Student: The target is a putative auto-transporter adhesin head GIN domain-containing protein from Nonlabens.

Target sequence: MKKIVVVMLLLSFAFAKAQDRTKIKGNKEVTKRIIDVDMFESIEIGGDYEIAIAQGTSPQVEIITDSNIQPFINILVQNGNLTINQTAEIRRSKELKINIIYTEEFTTINVKDDAQLSSLTDLRMDNLQVNLKDDARVYLTGQVDELVFNGSADSRAECNLSGSSAQINLSGSSNLKALTMYDRVDFMLTDRAESRMEGDLDNSTMVLEGRSKMEGKNLEVKDLKLKITRNADAQVNAKDNLELRASGDAKVELYNNPKIGMAEFTGKAMLMKK

Starting minibinder: MIIKGLNLKVADATIEDGIYNVDLIHKDKEYWAAVSKDGDEYIAILFLPDGKPIRLTFEEAKEVAEEAEKYNA

Predicted starting complex, target first:
């Protein structure tokens, strides 16, 4: 085992150096390779892979691609973190799909570069953290009791999730479209981040800054606390209560007919009832 | 009371901890006002029937709050 690991590491290093110049075209002979992996708590997905995740009884990775491409796709689990890297530039492939089978220990999704990740089966998790960078794209459906969602850069996500509590943080030019059925979802939107939200919440605290946008006319929130500043825009639907702190050139369109308390309402801030 | 040239009458009011939500009527049209009081400071918006907001002055906000208090008294 130790000698095999050392040999594999040395081969990977030498192969990586050679791969700076290696380009490969898929041979159109699609094959499936199944790899048993060590337990992992997190995945880190990059490149331009299309990844699907599904729950299973043992951790595995399934690679579906041209047979001559298979050797250049490396799967590594280090300190509970699964990574998928390629050691050659793939010019063409007939197919390149990677399925990751996770188990009870899985809690963290990291996606970067131009990678895409989707839930092949509905999620059923107590805790999930999702971190998106670069041009990452994520599509998730299921039940996540405690969610932390971080979108940045030019990332995009579409989610249909339910549970108890979520924290959604969007920055850069990131975009989230979601249907959420939660007791509480809190939001921090900055820069030019945008979110289109639908569903039903008991409670929400929303902080919108920069030129961010919340499209939440179909997200019914019983008790909403909204802080909105600078040039942010919000459409919100508050059923029972709206506590508002608005300043700068912020614009709020209020759907529904809550009790409105204004803790702050300064500058050129605007609140319009729809 | 006269606010922004409108003779507004209180039709209903909810008052909690310095937060006033006031239904108003003028010539059979519904207006409503949100007033928030924090100490001696008042912030208020009058909503026209079409939902367009008008910011109220301190004196206008105070008057709306006082009329709402009279209605609930």
């Amino acid at each position: 085992m130790k000698k095999i690991v050392v040999v594999m590491l040395l081969l990977s290093f030498a192969f990586a150096k050679a791969q700076d110049r290696t380009k490969i075209k898929g041979n159109k002979e699609v094959t499936k390779r199944i790899i048993d992996v060590d337990m992992f708590e997190s995945i880190e997905i990059g490149g331009d892979y299309e990844i699907a995740i599904a729950q299973g009884t043992s951790p595995q990775v399934e690679i579906i691609t041209d047979s001559n491409i298979q050797p250049f796709i490396n799967i590594l689990v280090q300190n509970g973190n699964l990574t998928i890297n390629q050691t050659a530039e793939i010019r063409r492939s007939k197919e390149l799909k990677i399925n990751i089978i996770y188990t009870e220990e899985f809690t963290t999704i990291n996606v970067k570069d131009d990678a895409q990740l989707s839930s092949l089966t509905d999620l059923r998790m107590d805790n999930l953290q999702v971190n998106l960078k670069d041009d990452a794209r994520v599509y998730l459906t299921g039940q996540v009791d405690e969610l932390v969602f971080n979108g940045s850069a030019d990332s995009r996500a579409e989610c249909n999730l339910s549970g108890s509590s979520a924290q959604i943080n969007l920055s850069g030019s990131s975009n989230l479209k979601a249907l959420t059925m939660y007791d509480r979802v809190d939001f921090m939107l900055t820069d030019r981040a945008e979110s289109r939200m639908e569903g039903d919440l008991d409670n929400s605290t929303m902080v919108l800054e920069g030129r961010s946008k919340m499209e939440g006319k179909n997200l019914e929130v019983k008790d909403l606390k909204l802080k909105i500043t600078r040039n942010a825009d919000a459409q919100v639907n508050a059923k029972d209560n709206l506590e508002l702190r608005a300043s700068g050139d912020a614009k709020v369109e209020l759907y529904n007919n809550p009790k409105i308390g204004m803790a702050e309402f300064t500058g050129k801030a605007m609140l319009m009832k729809k | 009371m006269i606010i922004k040239g409108l003779n507004l009458k209180v039709a209903d009011a909810t008052i909690e901890d310095g937060i006033y939500n006031v239904d108003l009527i003028h010539k059979d049209k519904e207006y409503w006002a949100a007033v928030s009081k924090d100490g001696d400071e008042y912030i208020a918006i009058l909503f026209l029937p079409d939902g367009k907001p008008i910011r109220l002055t301190f004196e206008e906000a105070k008057e709306v709050a006082e009329e709402a208090e009279k209605y609930n008294a």

Tutor: All the structures and outcomes here are computed predictions, with no experimental confirmation.

Student: The first candidate is T14W/N21F. Binder Thr14 and Asn21 both touch target Lys259, and Asn21 hydrogen-bonds to the target backbone at Ile260. Would you expect this pair to help the binder engage?

Tutor: No, it is predicted to hinder engagement. No reliable bound arrangement emerges. Phenylalanine cannot make asparagine's side-chain hydrogen bond, and both rings may crowd the site, but their effects cannot be separated.

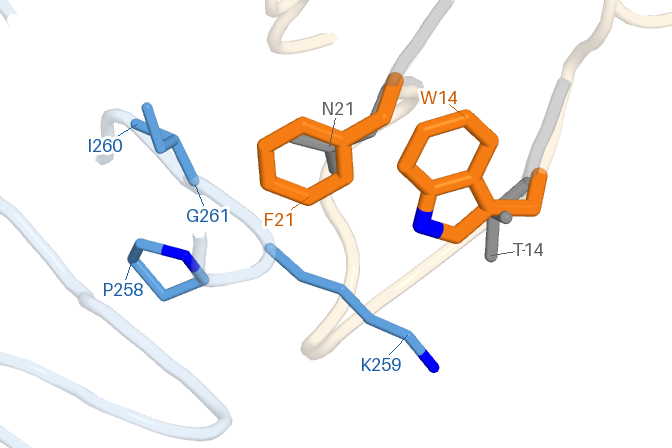
T14W/N21F is overlaid on the earlier pose near target Lys259 and Ile260, with old side chains gray, new ones orange and target residues blue. Throughout, dashed lines are the polar contacts of just the one model drawn; only those that persist from model to model count as bonds in the text.

Student: Binder Ser36 touches target Met262 and hydrogen-bonds to its backbone. Is binding preserved, improved or reduced following S36R?

Tutor: Reduced, in the prediction, and the binder's placement becomes uncertain. Arginine is probably too long for a spot where a small hydroxyl reaches the target backbone.

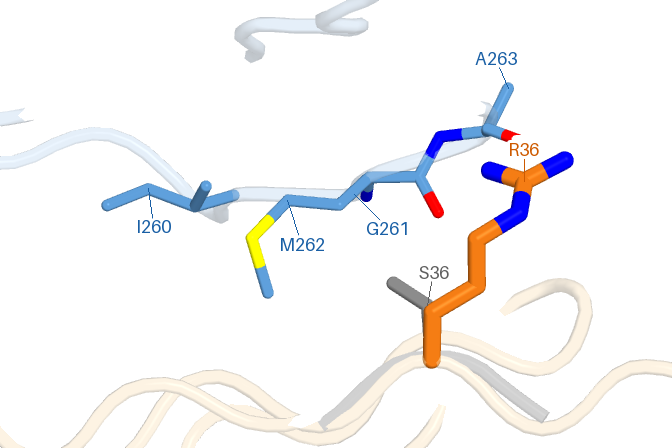
S36R is overlaid on the earlier pose near target Gly261 and Met262.

Student: Binder Ala34 rests against target Ile260, and binder Pro53 against target Leu271 and Met272. Can A34K/P53L out-bind the baseline, still our starting design?

Tutor: No, it is predicted to fall short, with no dependable docking. A long, charged lysine may fit poorly against hydrophobic Ile260, though either replacement could be responsible.

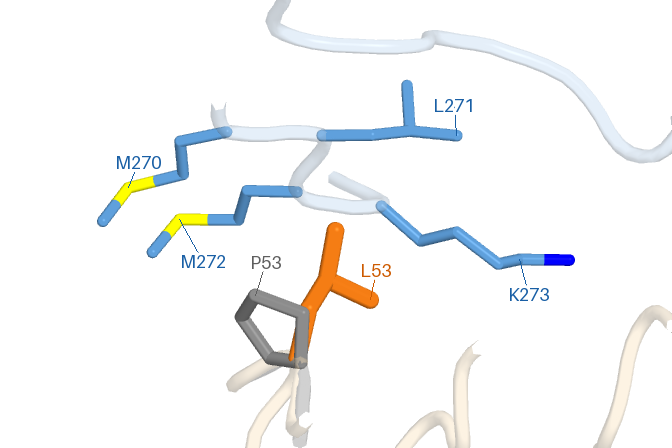
P53L is overlaid on the earlier pose near target Leu271 and Met272.

Student: Binder Trp32, on strand 4, lies against target Lys273. Is the W32E version a better binder than the baseline?

Tutor: Yes, it is predicted to be better, and becomes the baseline. Glu32 keeps the contact and adds a salt bridge to Lys273. That charge pairing probably outweighs binder Thr14 losing its packing against target Lys259.

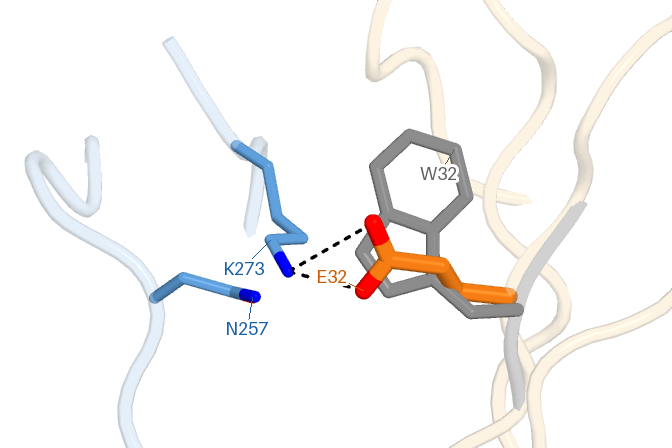
W32E is shown with target Asn257 and Lys273.

Student: Would you expect P53G to help? It removes the binder's strand 6 proline, which touches target Leu271 and Met272.

Tutor: Yes, it is expected to help, and is carried forward. Gly53 forms a backbone-to-backbone hydrogen bond with Leu271, although binder Ile43 loses a contact with target Phe265. Glycine has the backbone NH that proline lacks, and its small size likely lets the strands pair closely.

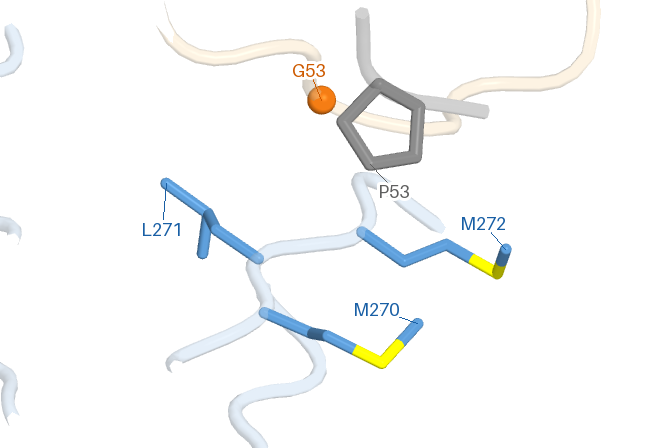
P53G is shown with target Met270, Leu271 and Met272.

Student: Binder Asp50 sits in a loop and only grazes target Lys273. What happens to binding following D50L?

Tutor: Predicted binding is reduced. Leu50 is just as peripheral, so the contacts offer no explanation. Perhaps aspartate suits the loop better.

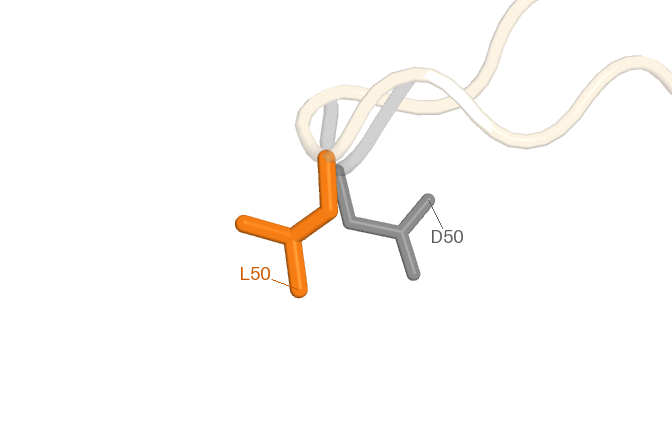
D50L is shown with no target residue near enough to draw.

Student: Binder Gly53 pairs with the backbone of target Leu271. Can G53N out-bind the baseline?

Tutor: No, it is predicted to fall far short. Asn53 still hydrogen-bonds to that backbone, and binder Ile19 and Ile43 gain contacts with target Lys259 and Glu264, respectively. None of that explains the drop, but a side chain here may strain the close strand pairing.

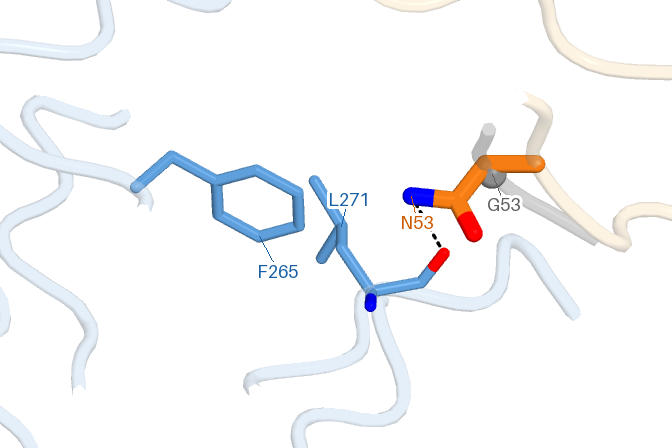
G53N is shown with target Phe265 and Leu271.

Student: Binder Ala11 has no consistent target contact, while Ile45, on strand 5, meets target Met262, Phe265 and Leu271. Is the A11T/I45L candidate a better binder?

Tutor: Yes, it is predicted to be far better, and both replacements join the baseline. Thr11 also lacks steady contact, Leu45 keeps the same partners, and binder Ile43 gains contact with target Glu264. Leucine may fit this hydrophobic patch more snugly, but neither replacement is assessed alone.

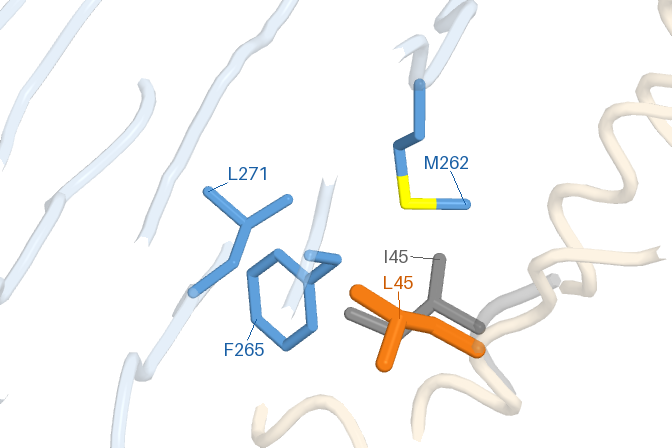
I45L is shown with target Met262, Phe265 and Leu271.

Student: Binder Ala44 just brushes target Met262. Would you expect A44G to help?

Tutor: No, it should hinder engagement, according to the prediction. Gly44 remains marginal, and binder Arg55 gains contact with target Thr266. The cost may instead lie within the binder, since glycine tends to destabilize strands.

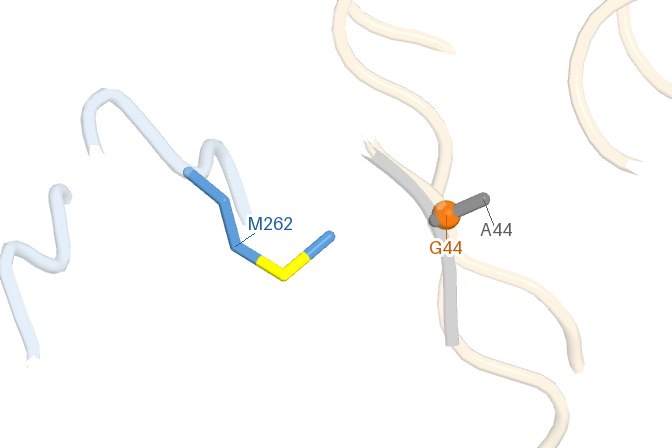
A44G is shown with target Met262.

Student: Binder Ile43 lies against target Met262 and Glu264. Is binding preserved, improved or reduced following I43M?

Tutor: It is computed to be reduced. Met43 keeps Glu264 but trades Met262 for target Phe265. Flexible methionine may support strand 5 less well than isoleucine, which branches next to the backbone.

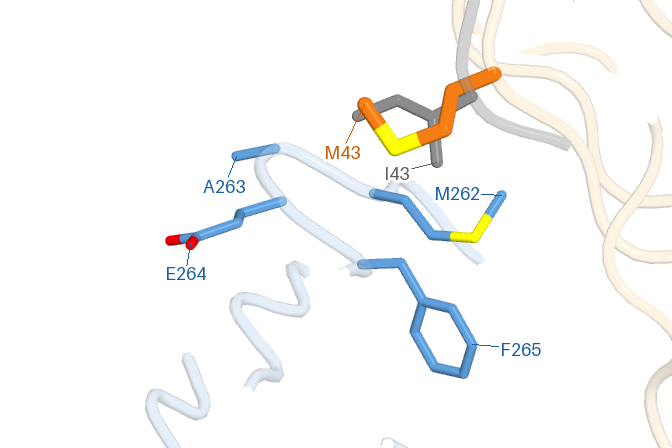
I43M is shown with target Met262, Glu264 and Phe265.

Student: Binder Ile19, on strand 3, covers target Gly261. Can I19N out-bind the baseline?

Tutor: Yes, the prediction says it can, so it is kept. Asn19 still touches Gly261, and binder Asn21 now also packs against target Ile260. A glycine offers mostly backbone, which may suit a polar neighbour and let Asn21 settle closer.

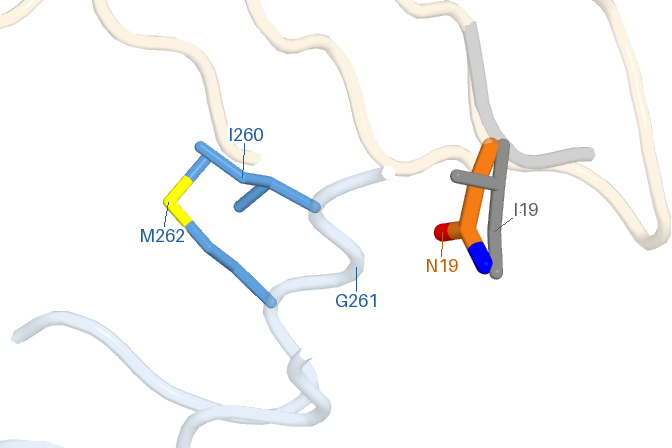
I19N is shown with target Ile260, Gly261 and Met262.

Student: Binder Phe47 spans target Ile260, Leu271 and Lys273. Is the F47T version a better binder?

Tutor: No, it is predicted to be far poorer. Thr47 reaches only Lys273. Binder Thr14 regains target Lys259, and binder Arg55 adds a hydrogen bond to the target backbone at Phe265, but these apparently cannot replace the ring's hydrophobic coverage.

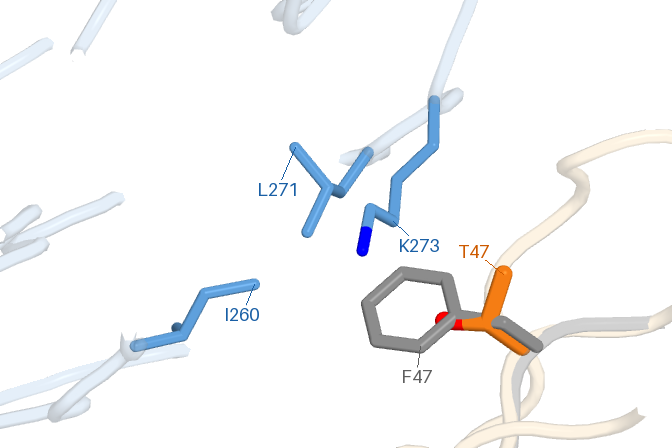
F47T is shown with target Ile260, Leu271 and Lys273.

Student: Binder Asn21 touches target Lys259 and Ile260 and hydrogen-bonds to the latter's backbone. Would you expect N21D to help?

Tutor: No, it is expected to hinder engagement. Asp21 only skims Lys259. Binder Asn19 and Glu32 lose their packing against target Gly261 and Lys273, and binder Arg55 loses its bond to target Ala269. Aspartate lacks the amide hydrogen-bond donor, which probably helps align the interface.

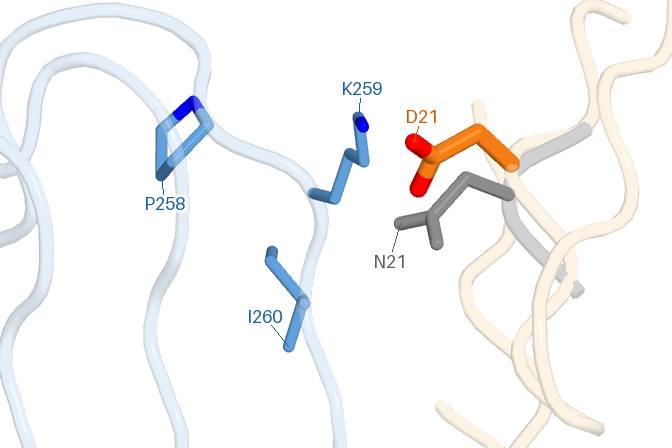
N21D is shown with target Pro258, Lys259 and Ile260.

Student: Returning to binder Ile43, against target Met262 and Glu264, how does binding fare following I43L?

Tutor: Modelled binding is reduced. Leu43 keeps both partners, so contacts alone do not account for it. Like methionine, leucine lacks the beta-branching that this position seems to prefer.

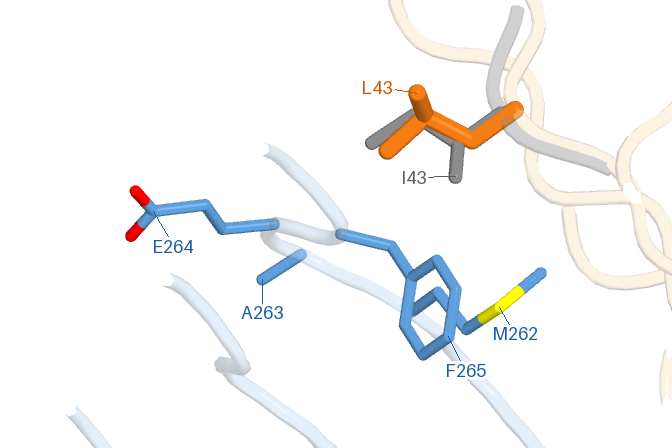
I43L is shown with target Met262 and Glu264.

Student: Binder Thr14, on strand 2, now scarcely reaches target Lys259. Can T14F out-bind the baseline?

Tutor: No, the prediction is roughly a tie, so Thr14 stays. Phe14 lies against Lys259, but binder Glu16 loses its salt bridge to that lysine. The gain and loss may cancel.

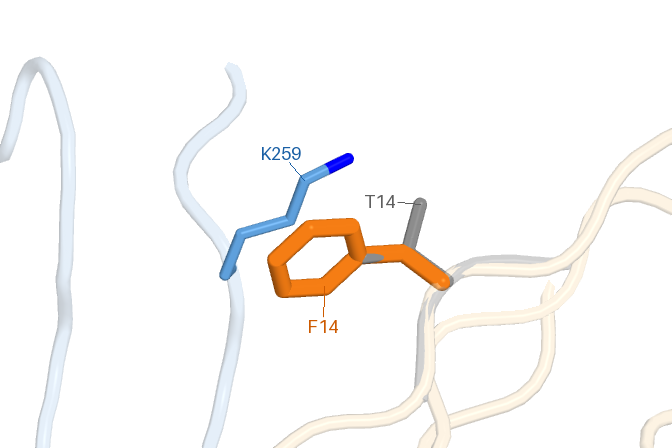
T14F is shown with target Lys259.

Student: I43P also replaces the binder isoleucine touching target Met262 and Glu264. Is this candidate a better binder?

Tutor: No, it is predicted to be much poorer. Pro43 retains only Met262. With its constrained ring and missing backbone NH, proline probably distorts the strand as well.

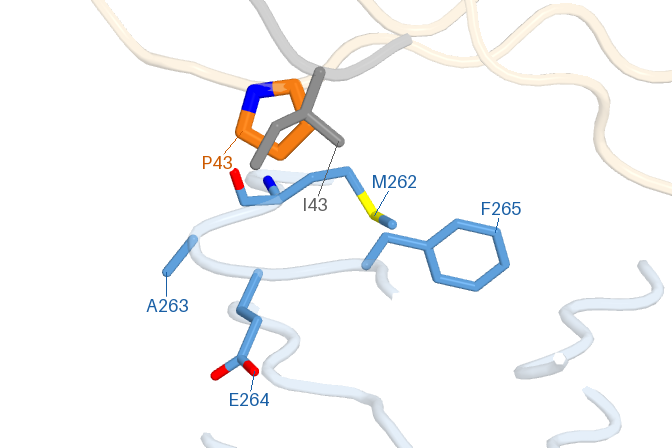
I43P is shown with target Met262 and Glu264.

Student: Binder Arg55 rests on target Phe265 and hydrogen-bonds to the target backbone at Thr266, Gly267 and Ala269. Would you expect R55F to help?

Tutor: No, it is predicted to hinder engagement severely. Phe55 keeps the Phe265 contact but makes none of those bonds, and binder Asn21 loses its packing against target Ile260. This target loop likely needs arginine's hydrogen-bond donors.

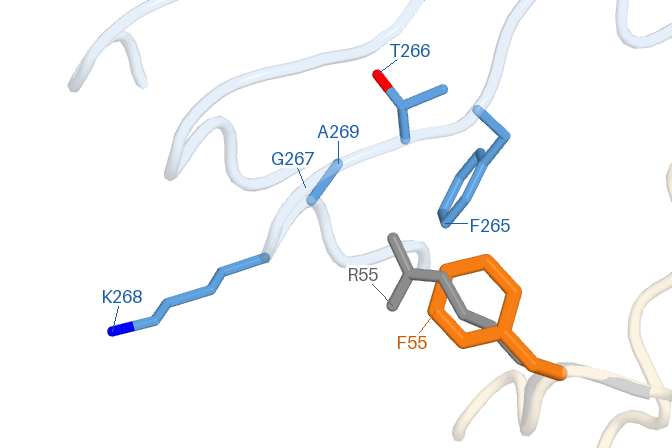
R55F is shown with target Phe265 through Ala269.

Student: Which design comes out best overall?

Tutor: The one carrying A11T/I19N/W32E/I45L/P53G. It is predicted to bind far better than the start, with a confidently modelled interface.

Its sequence is: MIIKGLNLKVTDATIEDGNYNVDLIHKDKEYEAAVSKDGDEYIALLFLPDGKGIRLTFEEAKEVAEEAEKYNA

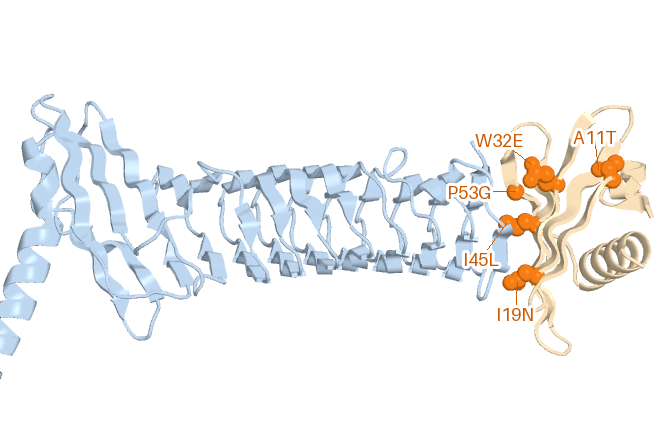
The final complex has the target in pale blue and the binder in pale orange, with side chains that differ from the start as orange spheres.

Student: So what does this target want from a binder?

Tutor: The predictions favor a sheet that covers target Ile260, Met262, Phe265 and Leu271 with hydrophobic side chains. On the binder, that means small Ala34, beta-branched Ile43, aromatic Phe47 and Leu45, whose benefit is seen only together with Thr11.

They also favor hydrogen bonds to the target backbone, from the side chains of binder Asn21, Ser36 and Arg55 and the backbones of Gly51 and Gly53. Polar binder Asn19 suits target Gly261, while binder Glu16 and Glu32 pair with target Lys259 and Lys273.

They argue against removing the binder's hydrogen-bond donors at 21 or 55, shrinking Phe47, adding bulk at 36 or 53, or making loop residue Asp50 hydrophobic. Strand 5 is best kept free of proline at 43 and glycine at 44.